# Reading an antibody interface on an ArsR-type protein

The target was an HTH arsR-type domain-containing protein from Candidatus Staskawiczbacteria. Its binding site posed a mixed chemical problem. Acidic Asp35 and Glu38 lay near greasy Val33 and Phe44, while basic Arg45, Arg55 and Arg69 and polar Ser67 and Asn68 lined the rest. A binder had to match charge in some places and bury side chains in others.

The binder was an antibody Fv with a VH and a VL chain, each numbered sequentially from its first residue. In the starting design, VH Arg52 and Arg54 paired with the target's Asp35, VH Glu105 and Glu106 with Arg55, and VL Asp29 with Arg45. No affinity was measured for any design here: structures and outcomes alike are computed predictions.

Target: MEDKDLIKILKAVANENRFIILKCLCKSKELSVGDLAEMTKSPFRSVSSDISVLRKANLVQTRNHCSNRLYSINNSSFLKGLFQYFLE

Starting design: VH: EVQLVESGGGLVQPGGSLRLSCVASGLSLDDFVMSWVRQAPGKGLEWVSAIRGRTGSIYYSDSVKGRFTISRDSSMNTLYLQMDSLRVEDTAVYFCARLLENYDEEPGTYAYAYDYWGQGTLVTVSS VL: QSVVTQPPSVSAAPGQKVTISCSGGSFGDDYVSVSWYQQLPGTAPKLLIYDNSNRPSGIPDRFSGSKSGTSATLDITGLQTGDEADYYCGTRGDGPSVFVFGGGTKLTVL

The predicted pose of the binder on its target:
Amino acid sequence: MEDKDLIKILKAVANENRFIILKCLCKSKELSVGDLAEMTKSPFRSVSSDISVLRKANLVQTRNHCSNRLYSINNSSFLKGLFQYFLE
Amino acid sequence: EVQLVESGGGLVQPGGSLRLSCVASGLSLDDFVMSWVRQAPGKGLEWVSAIRGRTGSIYYSDSVKGRFTISRDSSMNTLYLQMDSLRVEDTAVYFCARLLENYDEEPGTYAYAYDYWGQGTLVTVSS
Amino acid sequence: QSVVTQPPSVSAAPGQKVTISCSGGSFGDDYVSVSWYQQLPGTAPKLLIYDNSNRPSGIPDRFSGSKSGTSATLDITGLQTGDEADYYCGTRGDGPSVFVFGGGTKLTVL
């Protein structure tokens, strides 16, 4: 991973709302934007915006299931180490 | 094939209790927001209660809070509505429905609709 | 809790077009979508339109929906006697699992 990519990841995590979203995703296997909005008590618009930032930084990945878009923590070996440091 | 089949409706006196069931096939209740929607005779649709499958969070309309309890049994893929302290105004056909909830951040598609419905079960509250 | 309003009835002749309106204060928000349901006499509701204008598989294109400002419409063209039913609009309520229906519109095909 290049330094540019790492800096983008750190900037994406350095936000209270996005940090809380990542904590939710670490506790659950897969969640929708609706699930996250409920768990974080945040407006759908805010969650949608924050999840887009996290996905563009490759911190989360997506899967479609029965017309739902589901989000989960990116399982790359590098990011697993980062998540252990930031979310323990 | 998705199917939702309600049962447990019947005639009950005011103050009585009744438990409705909705057996689902072709979907897992744990993946979706599942809801009860009712329709009094000659009236419109009224949202009653929902359970969010992935989180287990539960919601009620003000008209039923404290009297109705939504729940599910994941092993039997069955949704329940326990109705206590029943009133004449609770008389309705009760439908089980699945919420289609899809937020596509790009291009910003935002579906929020009941795409599968059961056939309903009639609850009559009468002295 | 949001209020969603529909006219109680509309009518038109076979082959004609009818428009059913639905209004709600929250409809101006881009993150609020409107859905439409058909309920034939004695049956469960059936989804006609979701996300303001999308048709599920199996719904003919003579059914169309739109949303603008605080108003949404369902247009039905080429009316058939089998379209005689109650029509409901619906949208998200206050909260991620809450829903609100309009009062319903009875369509009569004369």

## 1. VH Phe32Met, Tyr103Phe and Tyr110Asp

In the starting design, the first current lead, VH Phe32 lay against the target's Cys66 and VH Tyr103 against its Val33 and Phe44. VH Tyr110 had no steady contact. When the three edits were introduced, the complex with the target was predicted to be weaker, so the lead stayed. Met32 and Phe103 kept their predecessors' contacts and Asp110 made none, so the contacts at these positions do not explain the result.

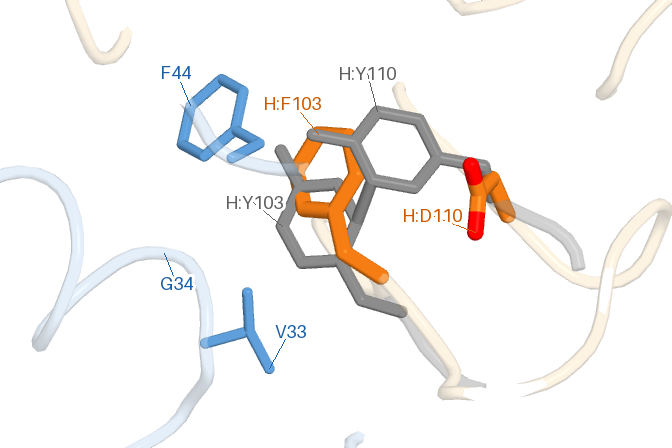
VH Tyr103Phe and Tyr110Asp, drawn with the target's Val33, Gly34 and Phe44; old side chains are gray, new ones orange and target residues blue. Each close-up shows one of several predicted models, with close polar atoms joined by dashes; the text goes by what most predictions agree on, which may be fewer bonds.

## 2. VH Tyr59Glu, Leu100Thr, Tyr103Thr and Pro107Thr

VH Tyr59 hydrogen-bonded to the target's Glu38 and lay against it. Leu100 only grazed Ser67, Tyr103 covered Val33 and Phe44, and Pro107 touched nothing steadily. With all four edits tried together, binding to the target rose, per the model, and this mutant became the current lead. Thr100 now rested on Ser67, perhaps because a polar side chain suits that polar spot. Yet Glu59 lost its contacts, Thr103 kept only Val33, and Thr107 made none, so the contacts leave much of the gain unexplained.

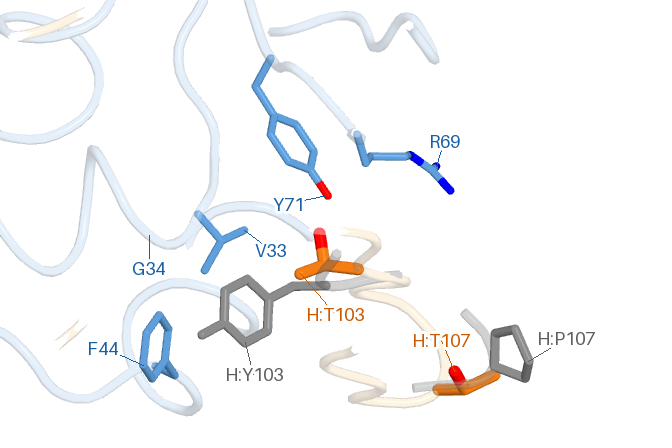
VH Tyr103Thr and Pro107Thr, with the target's Val33, Gly34, Phe44, Arg69 and Tyr71.

## 3. VH Phe32Tyr, Val33Ile and Glu105Leu

VH Phe32 touched the target's Cys66 and Asn68, while VH Val33 had no steady contact. VH Glu105 did more: a salt bridge with Arg55, a hydrogen bond to Tyr71, and packing against Ser48, Ile51, Ser52 and Tyr71. The predicted verdict on this variant was a severely impaired binder, and the lead was kept. The model gave no trustworthy placement, so new contacts cannot be described. One likely factor is that uncharged leucine cannot pair with Arg55.

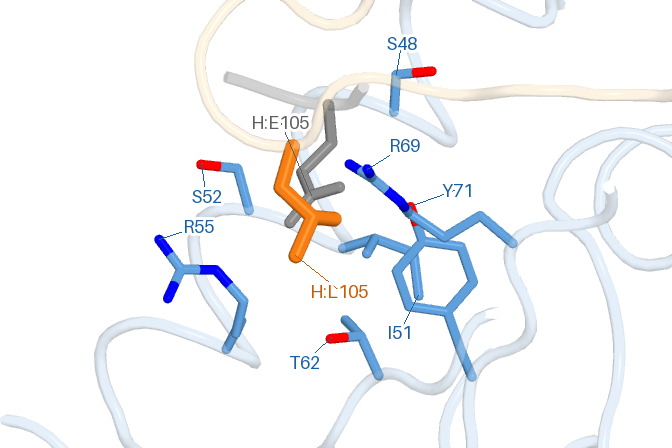
VH Glu105Leu, with the target's Ser48, Ile51, Ser52, Arg55, Thr62, Arg69 and Tyr71.

## 4. VH Arg52Pro, Arg54Gln and Ser57Tyr, with VL Arg92Tyr

VH Arg52 and Arg54 both formed salt bridges with the target's Asp35, and Arg54 also hydrogen-bonded to Ser32. VH Ser57 hydrogen-bonded to Glu38, and VL Arg92 lay on Phe44. Introduced into the lead, these edits gave an affinity predicted to be severely compromised, and none was carried forward. Again the pose could not be trusted. The loss of two positive charges facing Asp35 probably contributed.

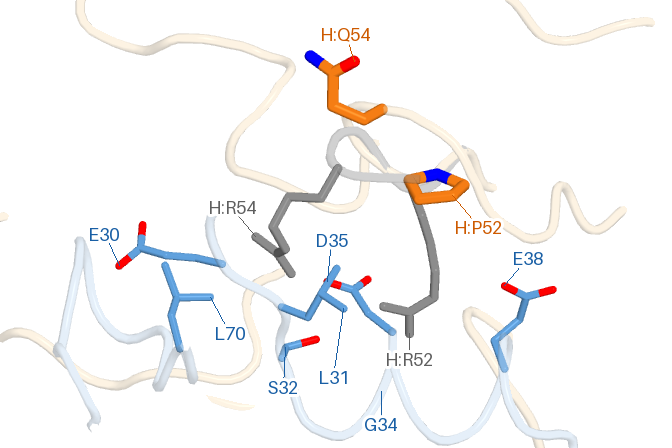
VH Arg52Pro and Arg54Gln, laid onto the earlier design's pose, with the target's Glu30, Leu31, Ser32, Gly34, Asp35, Glu38 and Leu70.

## 5. VH Phe32Tyr, Thr100Ser and Asp104Thr

VH Phe32 touched the target's Cys66 and Asn68, Thr100 rested on Ser67, and Asp104 just reached Arg69. The computed consequence of the three edits for complex formation was a large loss, so the lead was unchanged. Tyr32 now made only fleeting contact with His65, Cys66 and Asn68, while Ser100 hydrogen-bonded to the backbone of Ser67. Thr104 still grazed Arg69 but no longer offered it a negative charge, which may have mattered.

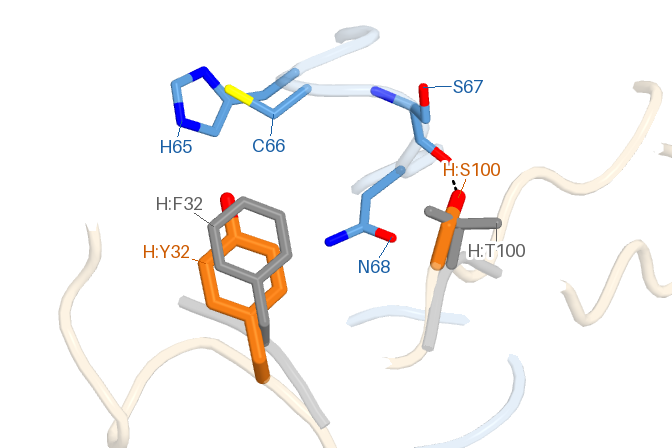
VH Phe32Tyr and Thr100Ser, with the target's His65, Cys66, Ser67 and Asn68.

## 6. VH Asn102Phe and Tyr112Glu, with VL Tyr31Gly and Arg92Gln

VH Asn102 rested on the target's Ser67 and VH Tyr112 on its Phe44. On the light chain, VL Tyr31 lay against Arg45 and VL Arg92 against Phe44. Together the edits appeared to impair binding to the target, in the prediction, and the lead stood. Phe102 and Glu112 found no steady partner, and Gly31 only brushed Phe44 and Arg45, though Gln92 stayed on Phe44. Removing two aromatic rings from this area is a plausible cause.

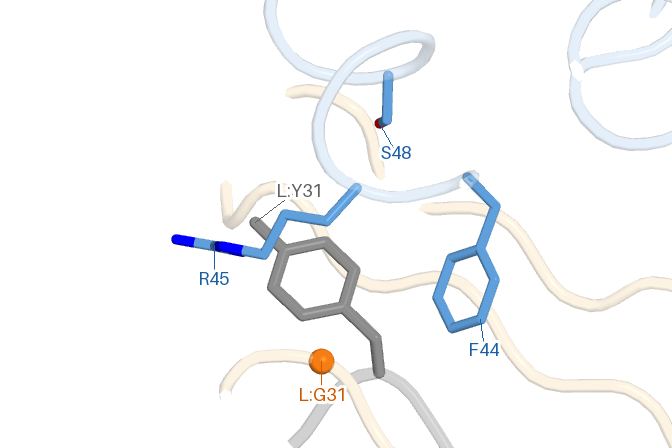
VL Tyr31Gly, with the target's Phe44, Arg45 and Ser48.

## 7. VH Phe32Tyr, Thr103Phe and Tyr112Glu

VH Phe32 touched the target's Cys66 and Asn68, Thr103 lay on Val33, and Tyr112 lay on Phe44. When these edits were introduced, the complex was predicted to be far weaker, and the lead was retained. Tyr32 kept Cys66 but lost Asn68, while Phe103 held Val33 and added Ser48. Glu112 scarcely met Phe44. A charged side chain is a poor match for that greasy ring, which may account for part of the loss.

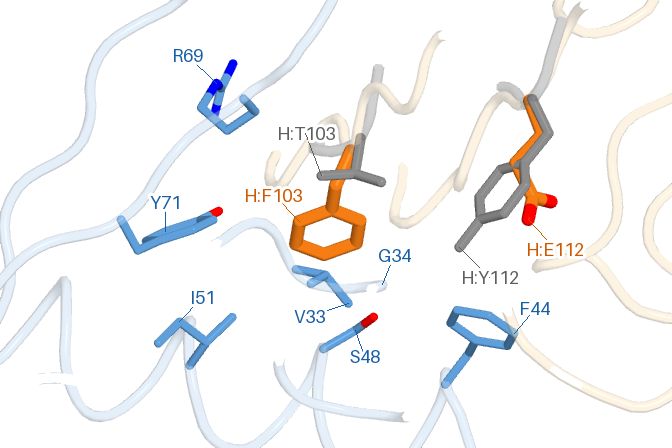
VH Thr103Phe and Tyr112Glu, with the target's Val33, Gly34, Phe44, Ser48, Ile51, Arg69 and Tyr71.

## 8. VH Ser57Thr and Asp115Val, with VL Pro96Glu

VH Ser57 hydrogen-bonded to the target's Glu38 and lay against it, and VH Asp115 touched nothing steadily. VL Pro96 sat against Gly34, Ala37 and Glu38. With the three edits tried together, binding dropped sharply, per the model, and the lead remained. Thr57 kept both of serine's interactions and Val115 made none. VL Glu96 held only Ala37, perhaps because its negative charge was unwelcome near Glu38.

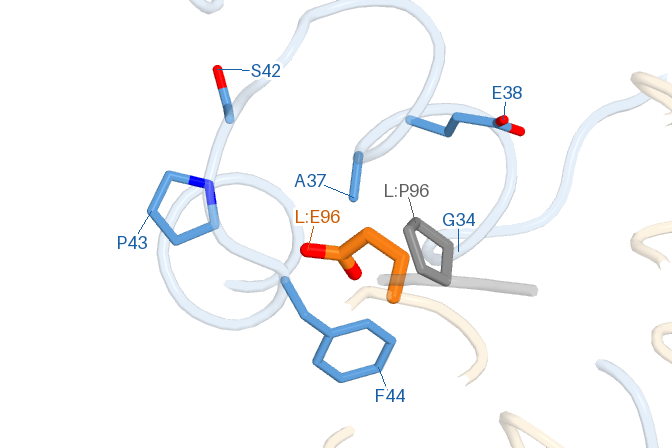
VL Pro96Glu, with the target's Gly34, Ala37, Glu38, Ser42, Pro43 and Phe44.

## 9. VH Asn102Phe and Ala113Tyr, with VL Ser33Thr

VH Asn102 rested on the target's Ser67, while VH Ala113 and VL Ser33 had no steady contact. The predicted verdict on this variant was an improved binder, and all three edits passed into the new current lead. Phe102 now lay against Arg69, Tyr113 skimmed Ser67, and VL Thr33 still touched nothing. A large aromatic ring can cover an arginine side chain well, which may have helped. The same Asn102Phe edit found no steady contact in mutant 6, so its effect seems to depend on its surroundings.

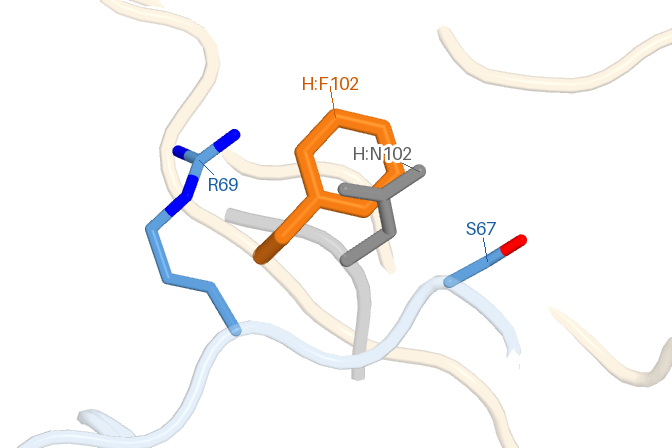
VH Asn102Phe, with the target's Ser67 and Arg69.

## 10. VH Phe32Tyr, Thr100Asn and Thr103Phe

VH Phe32 now lay on the target's His65 and Cys66, and Thr100 on Ser67 and Asn68. Thr103 hydrogen-bonded to Ser48, and its backbone to Arg69. Introduced together, the edits gave an affinity predicted to be improved, and this mutant became the current lead. Tyr32 hydrogen-bonded to His65, and Asn100 added a hydrogen bond to Asn68. Phe103 kept the backbone bond and packed against Val33, Ser48 and Ile51, where its larger greasy surface was probably useful.

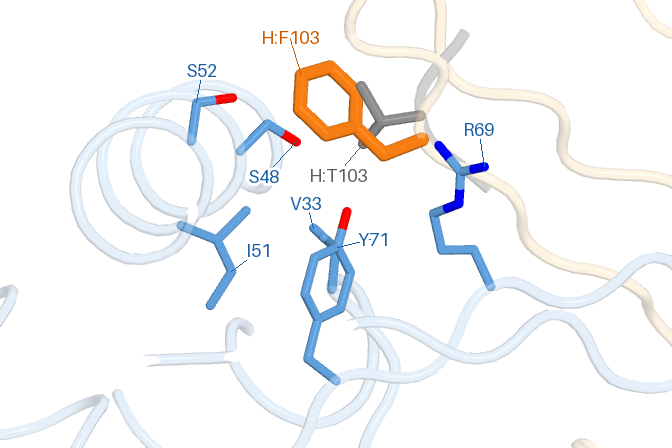
VH Thr103Phe, with the target's Val33, Ser48, Ile51, Ser52, Arg69 and Tyr71.

## 11. VH Arg54Glu, Thr55Leu and Tyr110Phe

VH Arg54 held the target's Asp35 by a salt bridge and Ser32 by a hydrogen bond. Thr55 lay on Asp35 and Met39. Tyr110 covered Val33 and Phe44 and hydrogen-bonded to the backbone of Gly34. The computed consequence of these edits for complex formation was a large loss, and the lead did not change. Leu55 kept its neighbors and added Glu38, while Phe110 lost the hydrogen bond. Glu54 met only Leu31, probably because its negative charge was repelled by Asp35.

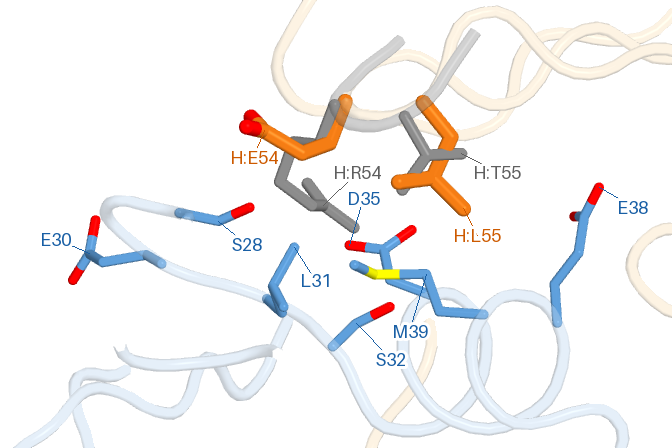
VH Arg54Glu and Thr55Leu, with the target's Ser28, Glu30, Leu31, Ser32, Asp35, Glu38 and Met39.

## 12. VH Arg52Asp, Phe103Tyr and Tyr113Pro, with VL Tyr31Gln

VH Arg52 formed a salt bridge with the target's Asp35, Phe103 packed against Val33, Ser48 and Ile51, and Tyr113 skimmed Ser67. VL Tyr31 lay on Phe44, Arg45 and Ser48, with hydrogen bonds to Ser48 and the backbone of Phe44. Together the edits appeared to impair binding badly, in the prediction, and the lead held. No reliable pose emerged. Placing an aspartate where an arginine had faced Asp35 is the likeliest problem.

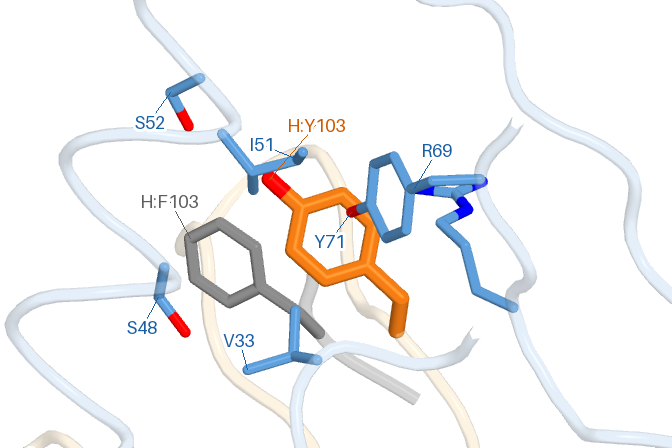
VH Phe103Tyr, laid onto the earlier design's pose, with the target's Val33, Ser48, Ile51, Ser52, Arg69 and Tyr71.

## 13. VH Ser57Arg, Leu99Phe, Phe102Tyr and Glu105Tyr

VH Ser57 hydrogen-bonded to the target's Glu38, Leu99 grazed Asn68, and Phe102 lay on Asn64 and Arg69. Glu105 hydrogen-bonded to Ser52 and formed a salt bridge with Arg55. When the four edits were introduced, the complex was predicted to be far weaker, so the lead was kept. The pose was too uncertain to read. Tyrosine at 105 carries no negative charge for Arg55, a possible contributor.

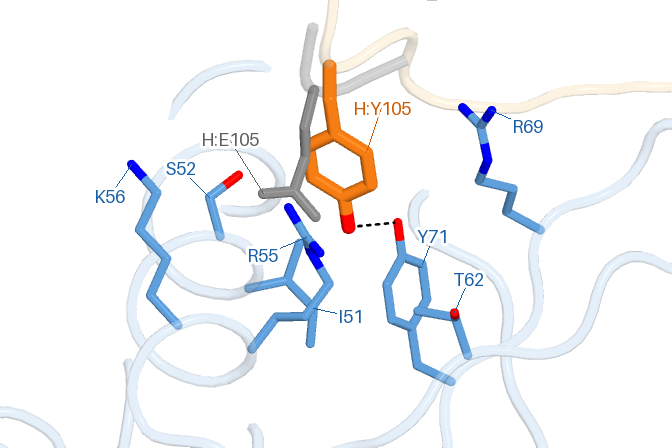
VH Glu105Tyr, with the target's Ile51, Ser52, Arg55, Lys56, Thr62, Arg69 and Tyr71.

## 14. VH Ser57Leu, Asn100Asp and Phe103Leu

VH Ser57 hydrogen-bonded to the target's Glu38, Asn100 to its Asn68, and Phe103 packed against Val33, Ser48 and Ile51. With the three edits tried together, binding fell steeply, per the model, and the lead survived. Leu57 lay on Glu38 and Met39 without the hydrogen bond, and Asp100 bonded to the backbone of Asn68. Leu103 kept Ser48 and the backbone bond to Arg69 but lost Val33 and Ile51, perhaps because it is smaller than phenylalanine.

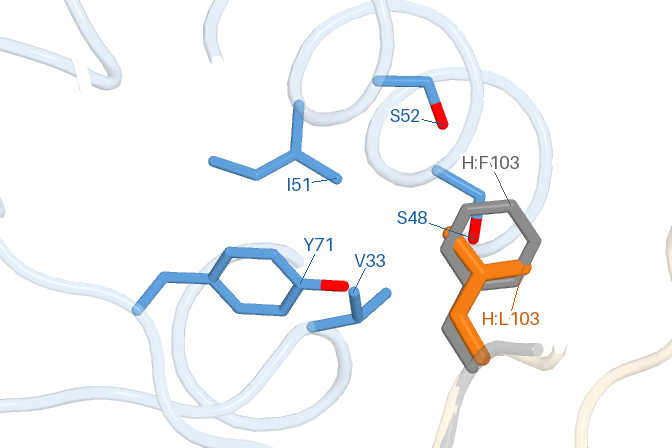
VH Phe103Leu, with the target's Val33, Ser48, Ile51, Ser52 and Tyr71.

## 15. VH Glu105Asp and Tyr113Leu, with VL Tyr31Phe and Arg92Ser

VH Glu105 paired with the target's Arg55 and Ser52, and Tyr113 skimmed Ser67. VL Tyr31 hydrogen-bonded to Ser48 and the backbone of Phe44, and VL Arg92 lay on Phe44. The predicted verdict on this variant was a severely impaired binder, and the lead stayed in place. Asp105 kept the salt bridge and the Ser52 bond and even gained Tyr71, while Leu113 touched nothing steadily. VL Phe31 still packed but lost both hydrogen bonds, and VL Ser92 left Phe44. Those light-chain losses may explain more than position 105 does.

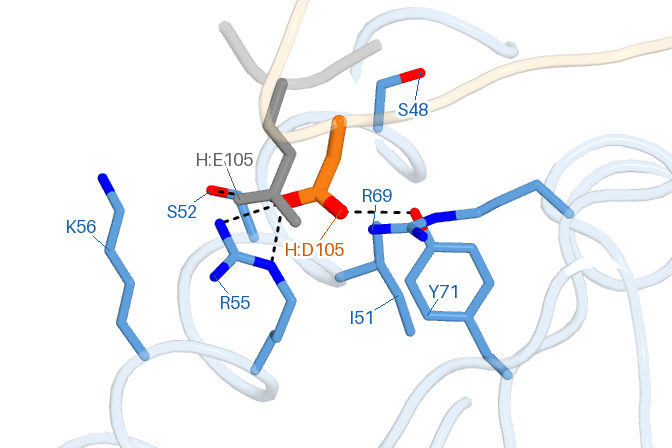
VH Glu105Asp, with the target's Ser48, Ile51, Ser52, Arg55, Lys56, Arg69 and Tyr71.

## The final design

The best design overall was mutant 10, predicted to bind far better than the start. Relative to the start it carried VH Phe32Tyr, Tyr59Glu, Leu100Asn, Asn102Phe, Tyr103Phe, Pro107Thr and Ala113Tyr, with VL Ser33Thr.

Final design: VH: EVQLVESGGGLVQPGGSLRLSCVASGLSLDDYVMSWVRQAPGKGLEWVSAIRGRTGSIEYSDSVKGRFTISRDSSMNTLYLQMDSLRVEDTAVYFCARLNEFFDEETGTYAYYYDYWGQGTLVTVSS VL: QSVVTQPPSVSAAPGQKVTISCSGGSFGDDYVTVSWYQQLPGTAPKLLIYDNSNRPSGIPDRFSGSKSGTSATLDITGLQTGDEADYYCGTRGDGPSVFVFGGGTKLTVL

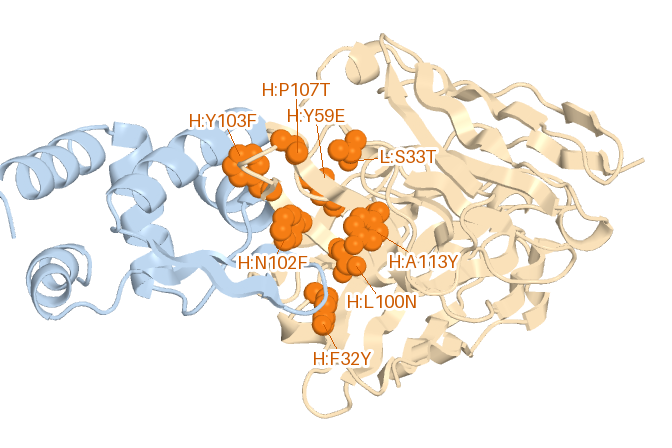
The whole final complex, target pale blue and binder pale orange, with the side chains that differ from the start as orange spheres.

## What this target wants from a binder

Every mutant combined several edits, so these lessons are what the predictions favor, not isolated effects. The clearest concerns charge. The target's Asp35 favored arginine at VH 52 and 54, and every mutant that replaced either was predicted to be far weaker. Across the site, Arg55 favored glutamate at VH 105. Leucine, tyrosine and even aspartate there all appeared in far weaker predicted binders, though aspartate kept the salt bridge.

The greasy patch favored aromatic side chains: phenylalanine at VH 103 against Val33 and Ile51, and tyrosine at VH 112 against Phe44. Phenylalanine at VH 102 could cover Arg69. VL Tyr31 offered both a ring and hydrogen bonds, and VL Arg92 also covered Phe44. At the polar edge, asparagine at VH 100 and tyrosine at VH 32 reached Asn68 and His65, although Phe32Tyr also appeared in three weaker predicted mutants. Small, polar serine at VH 57 suited Glu38.

The predictions advise against acids facing Asp35, a glutamate at VL 96 near Glu38, and a charged residue at VH 112 on Phe44. The contributions of VH 59, 107 and 113 and VL 33 remain unexplained by their contacts.